The target is a GIY-YIG domain-containing protein from Photobacterium, and the sequence used here may be a single domain of it.

Target sequence: MSEQQSDLESSESSLNTEKLWYVYLIRTRSNSLYCGVTVDVERRFKQHQTGKQGAKSLKGKGPLTLAWSECIGNKRQAMQIEYRIKRLVKAKKEALIQGKWQVTSLLDSI

The binder is a nanobody (VHH) of 122 residues, numbered sequentially along the chain rather than by an antibody scheme.

Starting binder sequence: QVQLVESGGGSVQPGESLRLSCQASGRSVRNYIVAWYRQAPGKQRELVARIFLLGAAEYGDSAWGRFTISRDNTRNTVYLQMTSLNVEDTAVYYCNGLRQRYTPSGTIENYWGRGTQVTVSS

Folding the sequences together gives this model.
Amino acid sequence: MSEQQSDLESSESSLNTEKLWYVYLIRTRSNSLYCGVTVDVERRFKQHQTGKQGAKSLKGKGPLTLAWSECIGNKRQAMQIEYRIKRLVKAKKEALIQGKWQVTSLLDSI
Amino acid sequence: QVQLVESGGGSVQPGESLRLSCQASGRSVRNYIVAWYRQAPGKQRELVARIFLLGAAEYGDSAWGRFTISRDNTRNTVYLQMTSLNVEDTAVYYCNGLRQRYTPSGTIENYWGRGTQVTVSS
């Protein structure tokens, strides 16, 4: 059961604070790649590894390894990157992991 | 291996404007989350503005509505346009570049400039 953050925390301060969001790739036993977003990569990866609060599509597909992650910015931007990465063929995701292209180049489609 | 050099600070009167520049060398500023922080004497360093990889920005409460952060990738520079300055804006302003990319051999990159002084006095 997830904890709910109260709006009191956001209303207490006049500071504009936002959690930093990450996009990540997890490699499965069969060498497939799973893409997700989170504010805490270590915690989310552990959830996937233990199977309890992890993604159903990763259940039973261990051992898992964290292949790549990167800090993107706010939630909306991280989700936009996640969406675009999910649609890539595996070879392109592998090239991202290897550093052959930068995640910011996903914005150069124009 | 990235150097960040701030410029554009100086002394101005209340109500005036300044533009700060943070020029990066060694790496493209495009791949970094870049932020301006400031620290007045006797105070903690506080976030002024941050620009994310995709160009969205966020602002500290003291800067909201008066300051604008922007990035020019062709000049490898991030700007802080400050308007309607008041004496409470007097501080050293620091540029920060952050890249948190993980691979099994990954590296966190976190760079700070030396700062530029902004003084607002009548």

The site comprises a target strand running from L66 to G73, the nearby L20 and Y22, and helical surfaces around Q77 and T104. In the starting design, CDR3 pairs with the strand through backbone hydrogen bonds, CDR2 lies against target I72 and its neighbors, and CDR1 reaches target T104 and D108. All structures and effects described here are computational predictions, and none has been confirmed by experiment.

## Variant 1: G55N

G55N is flagged as probably neutral for predicted affinity. Glycine at this CDR2 position only grazes target Q77, and asparagine does the same. The added amide finds no hydrogen-bonding partner, and the starting design remains the current lead.

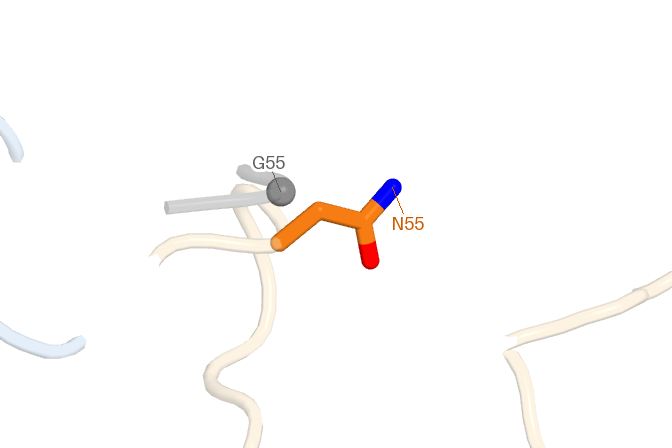
Close-up of G55N, with no target residue near enough to draw; in all close-ups the old side chain is gray, the new one orange and target residues blue. Here and below, any dashes link polar atoms that lie close in one sampled model; only those that persist from model to model count as bonds in the text.

## Variant 2: L53I

Computationally, the binder carrying L53I binds comparably to the current lead. Both isomers pack against target I72 and T104 from CDR2, which suggests that this spot accepts either branching pattern in an aliphatic side chain. Leucine is retained.

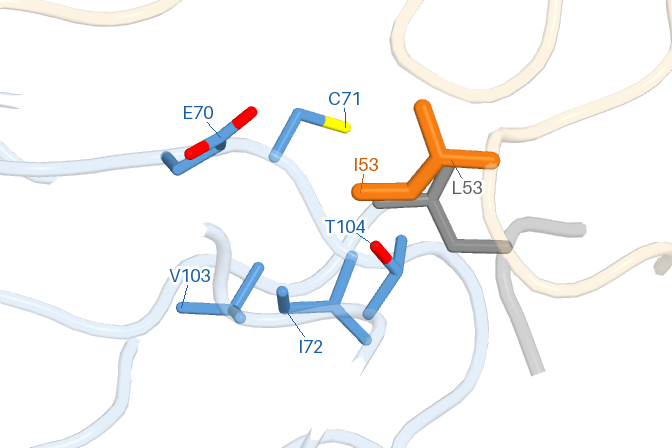
L53I with target E70, C71, I72, V103 and T104.

## Variant 3: G106S

Once G106S is made, the predicted interaction with the target is strengthened. Neither glycine nor serine at this CDR3 position makes a stable target contact, although binder L54 gains packing against target Q80. Serine may restrict the flexibility of the loop, but the contacts offer no direct explanation. G106S is carried forward.

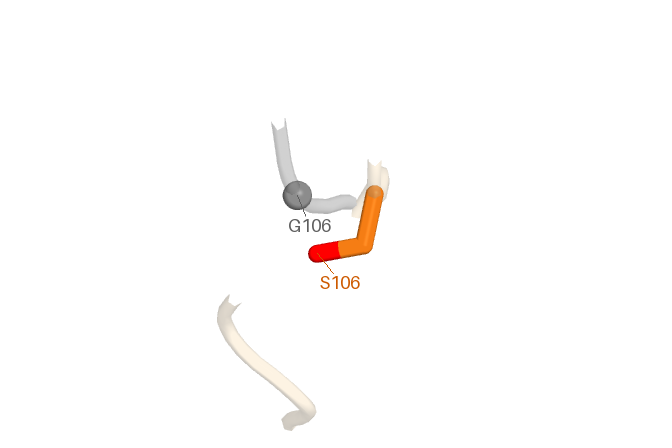
G106S, with no target residue close enough to be drawn.

## Variant 4: Q100V

For Q100V, the predicted outcome is a gain of affinity. The CDR3 glutamine forms a hydrogen bond to target Y22 and pairs through its backbone with target C71. Valine keeps the backbone pairing and trades the side-chain hydrogen bond for packing against both residues. The pose shifts, with binder Y102 gaining contact with target A67 and binder L54 leaving target Q80.

A β-branched residue favors an extended backbone and offers a compact nonpolar surface, both plausibly useful beside this strand. Q100V joins G106S in the current lead.

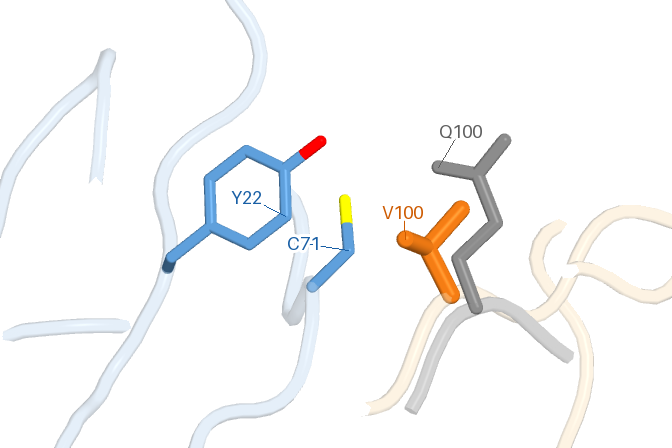
Q100V with target Y22 and C71.

## Variant 5: I33R

Against the current lead, I33R is predicted to give a poorer binder. The CDR1 isoleucine lightly touches target C71, I72 and G73, whereas arginine forms a salt bridge with target E12. Binder Y37 and R50 also engage E12, and binder R30 gains packing on target T104, but binder L53 loses its packing on target I72.

The new polar contacts near the target's N-terminus apparently do not make up for disturbed packing at the strand. Isoleucine stays.

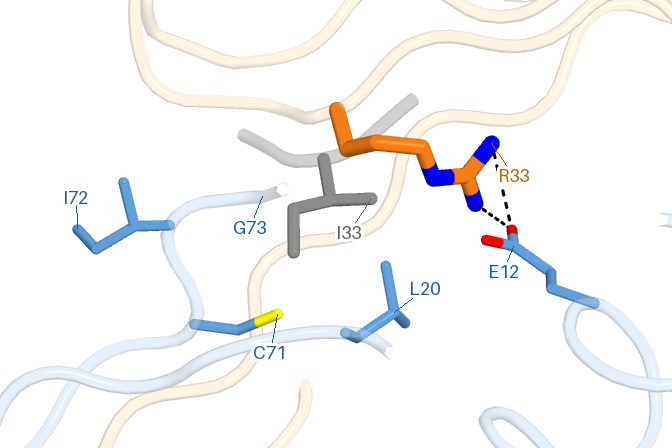
I33R with target E12, L20, C71, I72 and G73.

## Variant 6: R99K

Per the model, binding after R99K falls far below that of the current lead. The CDR3 arginine forms a salt bridge with target E70 and a hydrogen bond to target Q102. Lysine keeps the hydrogen bond but merely packs against E70. Binder N31, I33 and R101 pick up packing contacts, while binder Y102 loses target A67.

Positive charge alone thus seems insufficient. The longer reach and multiple donors of the guanidinium group probably let arginine serve both partners at once, and it is retained.

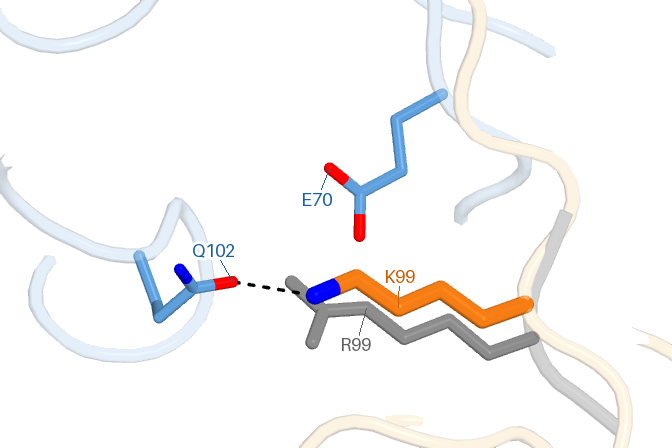
R99K with target E70 and Q102.

## Variant 7: R99F

R99F is flagged for a large loss of predicted affinity. Phenylalanine can replace neither the salt bridge to target E70 nor the hydrogen bond to target Q102, and it makes no lasting target contact. In the shifted pose, binder R101 gains a hydrogen bond to the backbone of target L96. However, binder L54 loses its backbone hydrogen bond to target Q77, and binder Y102 leaves target A67. An aromatic ring appears ill suited to this polar spot, and the mutation is dropped.

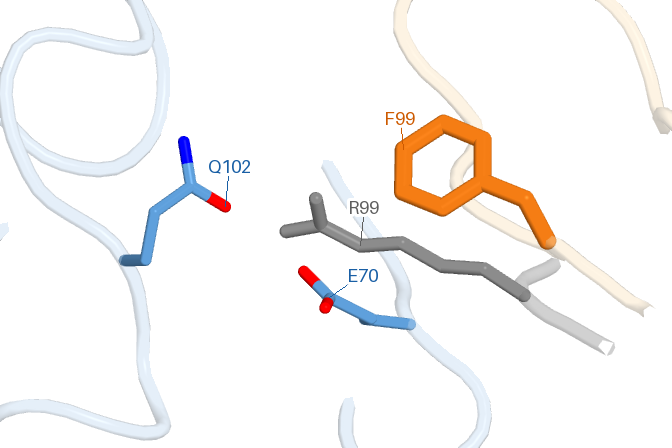
R99F with target E70 and Q102.

## Variant 8: Y59W and V100R

In the computed comparison, the binder carrying Y59W and V100R binds less well than the current lead. In CDR2, Y59 has no stable target contact, and tryptophan only brushes target N16. Arginine at position 100 keeps the packing and backbone pairing of valine and adds a hydrogen bond to target Y22, while the backbone hydrogen bond from binder L54 to target Q77 disappears.

Regaining a bond to Y22 does not ensure an improvement, although the loss cannot be assigned to either mutation alone. Neither is kept.

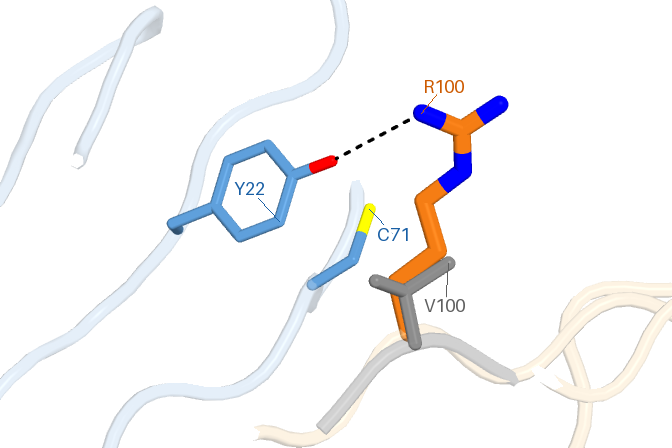
V100R with target Y22 and C71.

## Variant 9: N31Y

With N31Y in place, the modelled interaction is weakened. The CDR1 asparagine forms a hydrogen bond to target T104, which tyrosine replaces with packing against target Q102 and T104. A short, well-placed polar group seems more valuable than a broad ring against these two polar residues. Asparagine is retained.

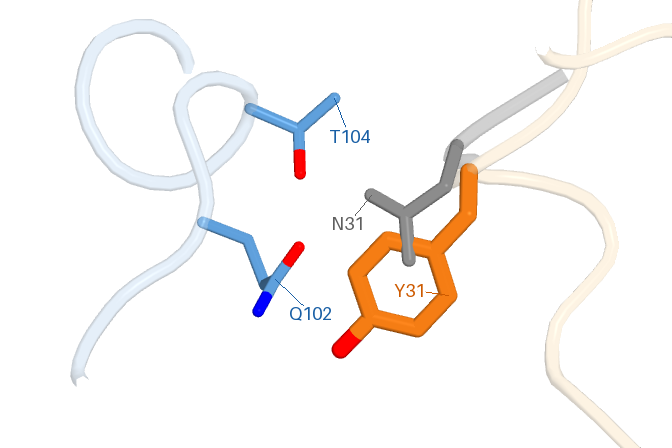
N31Y with target Q102 and T104.

## Variant 10: A56Y

The predicted outcome of A56Y is a loss of affinity. Alanine at this CDR2 position makes only marginal contact with target N74 and Q77, and the much larger tyrosine does no better. The neighboring binder L54 loses its backbone hydrogen bond to target Q77, so the ring may displace the loop without adding useful surface. The current lead is unchanged.

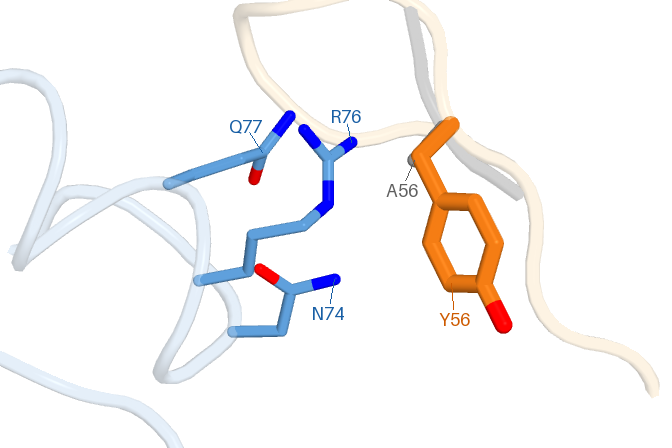
A56Y with target N74, R76 and Q77, the old binder being superimposed on the new pose.

## Variant 11: L54R

Relative to the current lead, L54R is expected to weaken binding. The CDR2 leucine packs against target Q77, I81 and L107, and its backbone forms a hydrogen bond to Q77. Arginine keeps only the L107 packing and adds a hydrogen bond to that residue's backbone. Binder R30 also loses its hydrogen bond to the backbone of target T104.

This largely hydrophobic patch between helices probably suits a branched nonpolar side chain better than a long charged one. Leucine stays.

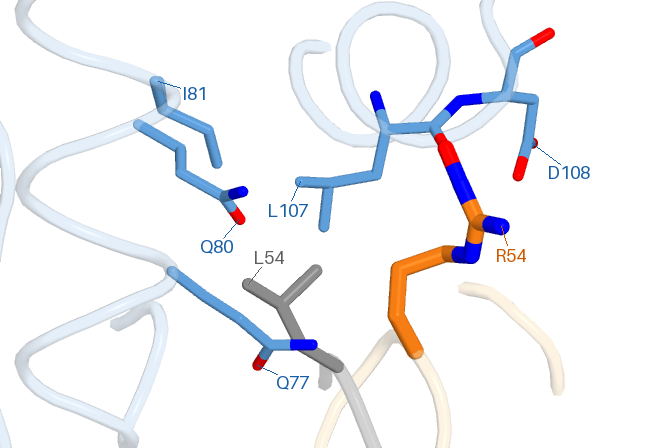
L54R with target Q77, Q80, I81, L107 and D108.

## Variant 12: G55A and R101K

Modelled binding moves downward after G55A and R101K. Local contacts change little: alanine grazes target Q77 as glycine does, and lysine in CDR3 packs against target E70 as arginine does. Elsewhere, binder F52 gains packing on target Q77, but binder L54 loses its backbone hydrogen bond to Q77 and binder Y102 loses target A67. Small loop adjustments may be responsible, though the two mutations cannot be separated. Both are discarded.

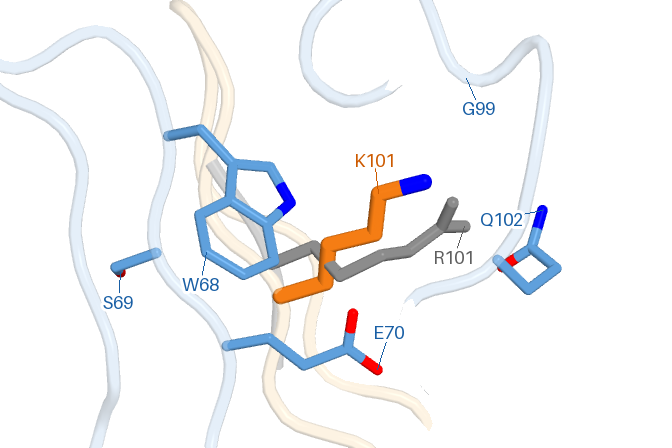
R101K with target W68, S69, E70, G99 and Q102.

## Variant 13: L53E

L53E is flagged for a severe drop in predicted affinity. Leucine packs against target I72 and T104, whereas the glutamate variant cannot be placed on the target with confidence, so its contacts are unknown. Burying a carboxylate against I72 would probably be costly. Together with the tolerance of isoleucine, this points to a need for a nonpolar side chain here, and leucine is kept.

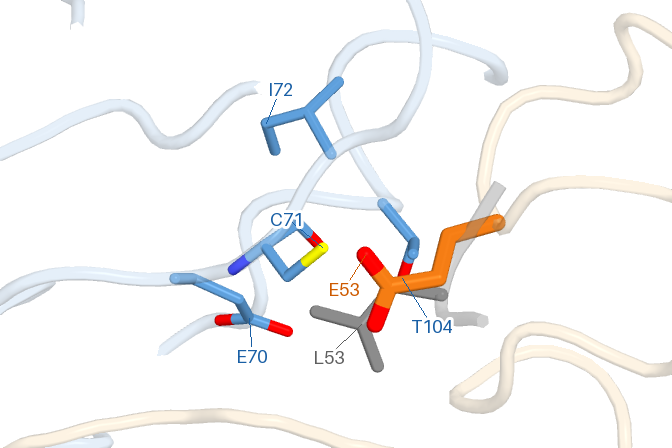
L53E with target E70, C71, I72 and T104.

## Variant 14: G55L and T103K

Computationally, the binder with G55L and T103K compares unfavorably with the current lead. Leucine at position 55 still only skims target Q77. In CDR3, threonine packs against target W68, while lysine gives this up for faint contacts with target A67, I97, Q98 and G99.

As in the variant containing G55A, binder F52 gains packing on target Q77 and binder L54 loses its backbone hydrogen bond there. A nonpolar side chain at 55 may therefore perturb CDR2, but the lost W68 contact could matter as well. Neither mutation is adopted.

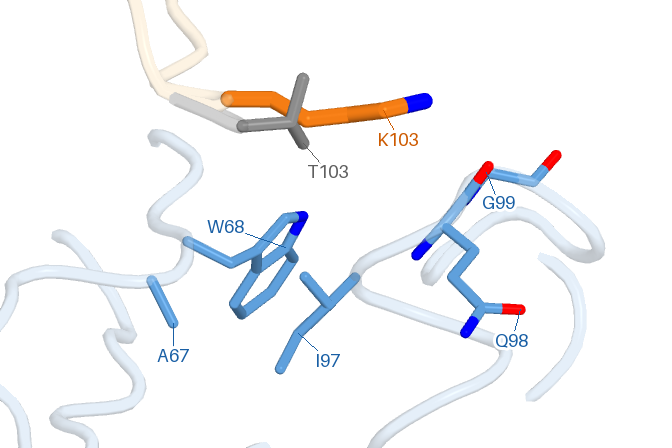
T103K with target A67, W68, I97, Q98 and G99.

## Variant 15: F52G and T103S

Once F52G and T103S are made, the predicted interaction is stronger. The CDR2 phenylalanine packs against target L20, G73 and N74, whereas glycine makes only slight contact with target I72 and Q77. At position 103, serine exchanges packing on target W68 for a hydrogen bond to the backbone of target I97. The pose shifts, bringing binder I33 onto target C71 and I72 and binder R50 onto target L20.

Removing the ring may let neighboring residues settle closer to the target, and the serine hydroxyl may secure CDR3. Their separate contributions are unknown, and both enter the current lead.

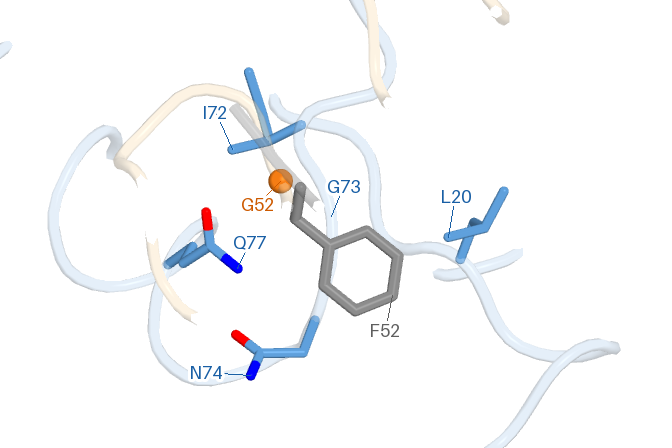
F52G with target L20, I72, G73, N74 and Q77.

## Variant 16: R99I

For R99I, the prediction is a large loss of affinity. The bonds from arginine to target E70 and Q102 vanish, isoleucine holds no consistent target contact, and the binder adopts a different pose. Consistent with the lysine and phenylalanine results, arginine appears to anchor CDR3 through its particular polar geometry. It is retained.

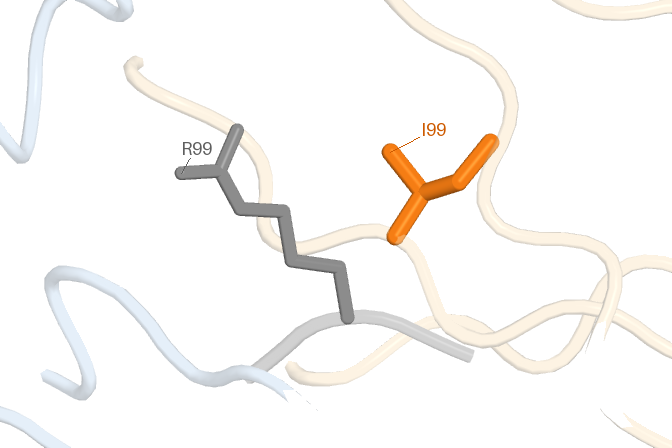
R99I, with the old binder superimposed on the new pose and no target residue near enough to draw.

## Variant 17: A56V

Against the current lead, A56V is predicted to give a better binder. Alanine now packs against target Q77, and valine keeps that contact with no other change in partners. Its two extra methyl groups plausibly fill the space more fully without the bulk of tyrosine, although tyrosine was assessed before F52G and T103S shifted the pose. A56V is carried forward.

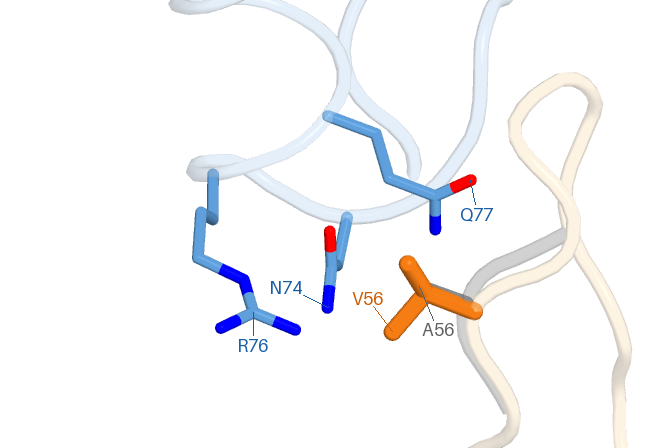
A56V with target N74, R76 and Q77.

## Variant 18: E58K

Per the model, binding after E58K moves downward. The CDR2 glutamate packs against target N74 and lies near the like-charged target E18, so charge reversal might seem helpful. Lysine, however, packs against E18 without forming a salt bridge and gives up N74, while binder R50 loses its packing on target L20. The lost packing probably outweighs any relief of repulsion, and glutamate stays.

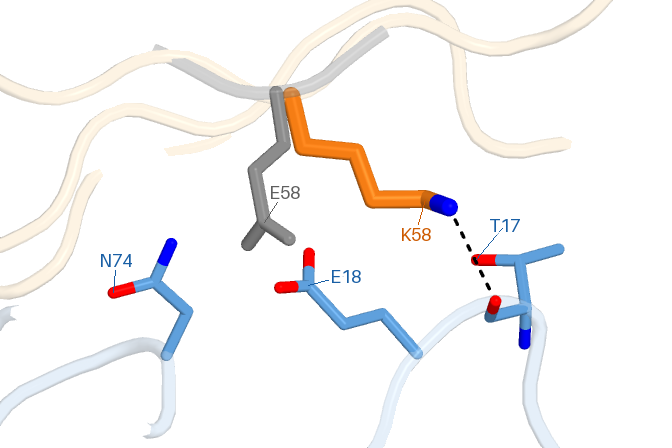
E58K with target T17, E18 and N74.

## Final design and preferences of the site

The best design overall is variant 17, which carries F52G, A56V, Q100V, T103S and G106S. It is predicted to bind far better than the starting design, and its interface is modelled with confidence.

Final binder sequence: QVQLVESGGGSVQPGESLRLSCQASGRSVRNYIVAWYRQAPGKQRELVARIGLLGVAEYGDSAWGRFTISRDNTRNTVYLQMTSLNVEDTAVYYCNGLRVRYSPSSTIENYWGRGTQVTVSS

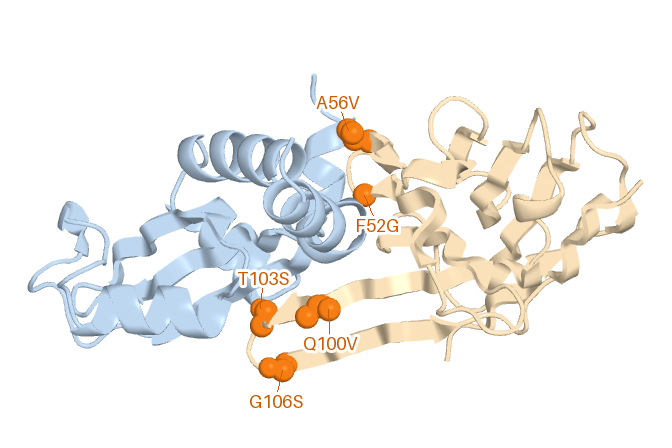
The final complex, with the target in pale blue, the binder in pale orange and side chains that differ from the start as orange spheres.

The predictions favor a CDR3 that pairs with the target strand, through the backbones of binder V100 and Y102 against target C71 and S69. Arginine is strongly preferred at binder position 99, where it links target E70 and Q102. Compact valine suits position 100 beside target Y22. Serine is favored at 106 for reasons that remain unclear, while serine at 103 and glycine at 52 are supported only as a pair.

In CDR2, the predictions favor aliphatic side chains: leucine or isoleucine at 53 against target I72 and T104, leucine at 54 against target I81 and L107, and valine at 56 against target Q77. In CDR1, they favor isoleucine at 33 over the strand and asparagine at 31 for its hydrogen bond to target T104. Binder R30 forms a salt bridge with target D108 but was never varied.

The changes to avoid, on these predictions, are replacing binder R99, introducing charge at 33, 53 or 54, placing a bulky ring at 31 or 56, and reversing the charge at 58. Loss of the backbone hydrogen bond between binder L54 and target Q77 accompanies several of the poorer variants, so that bond appears worth preserving.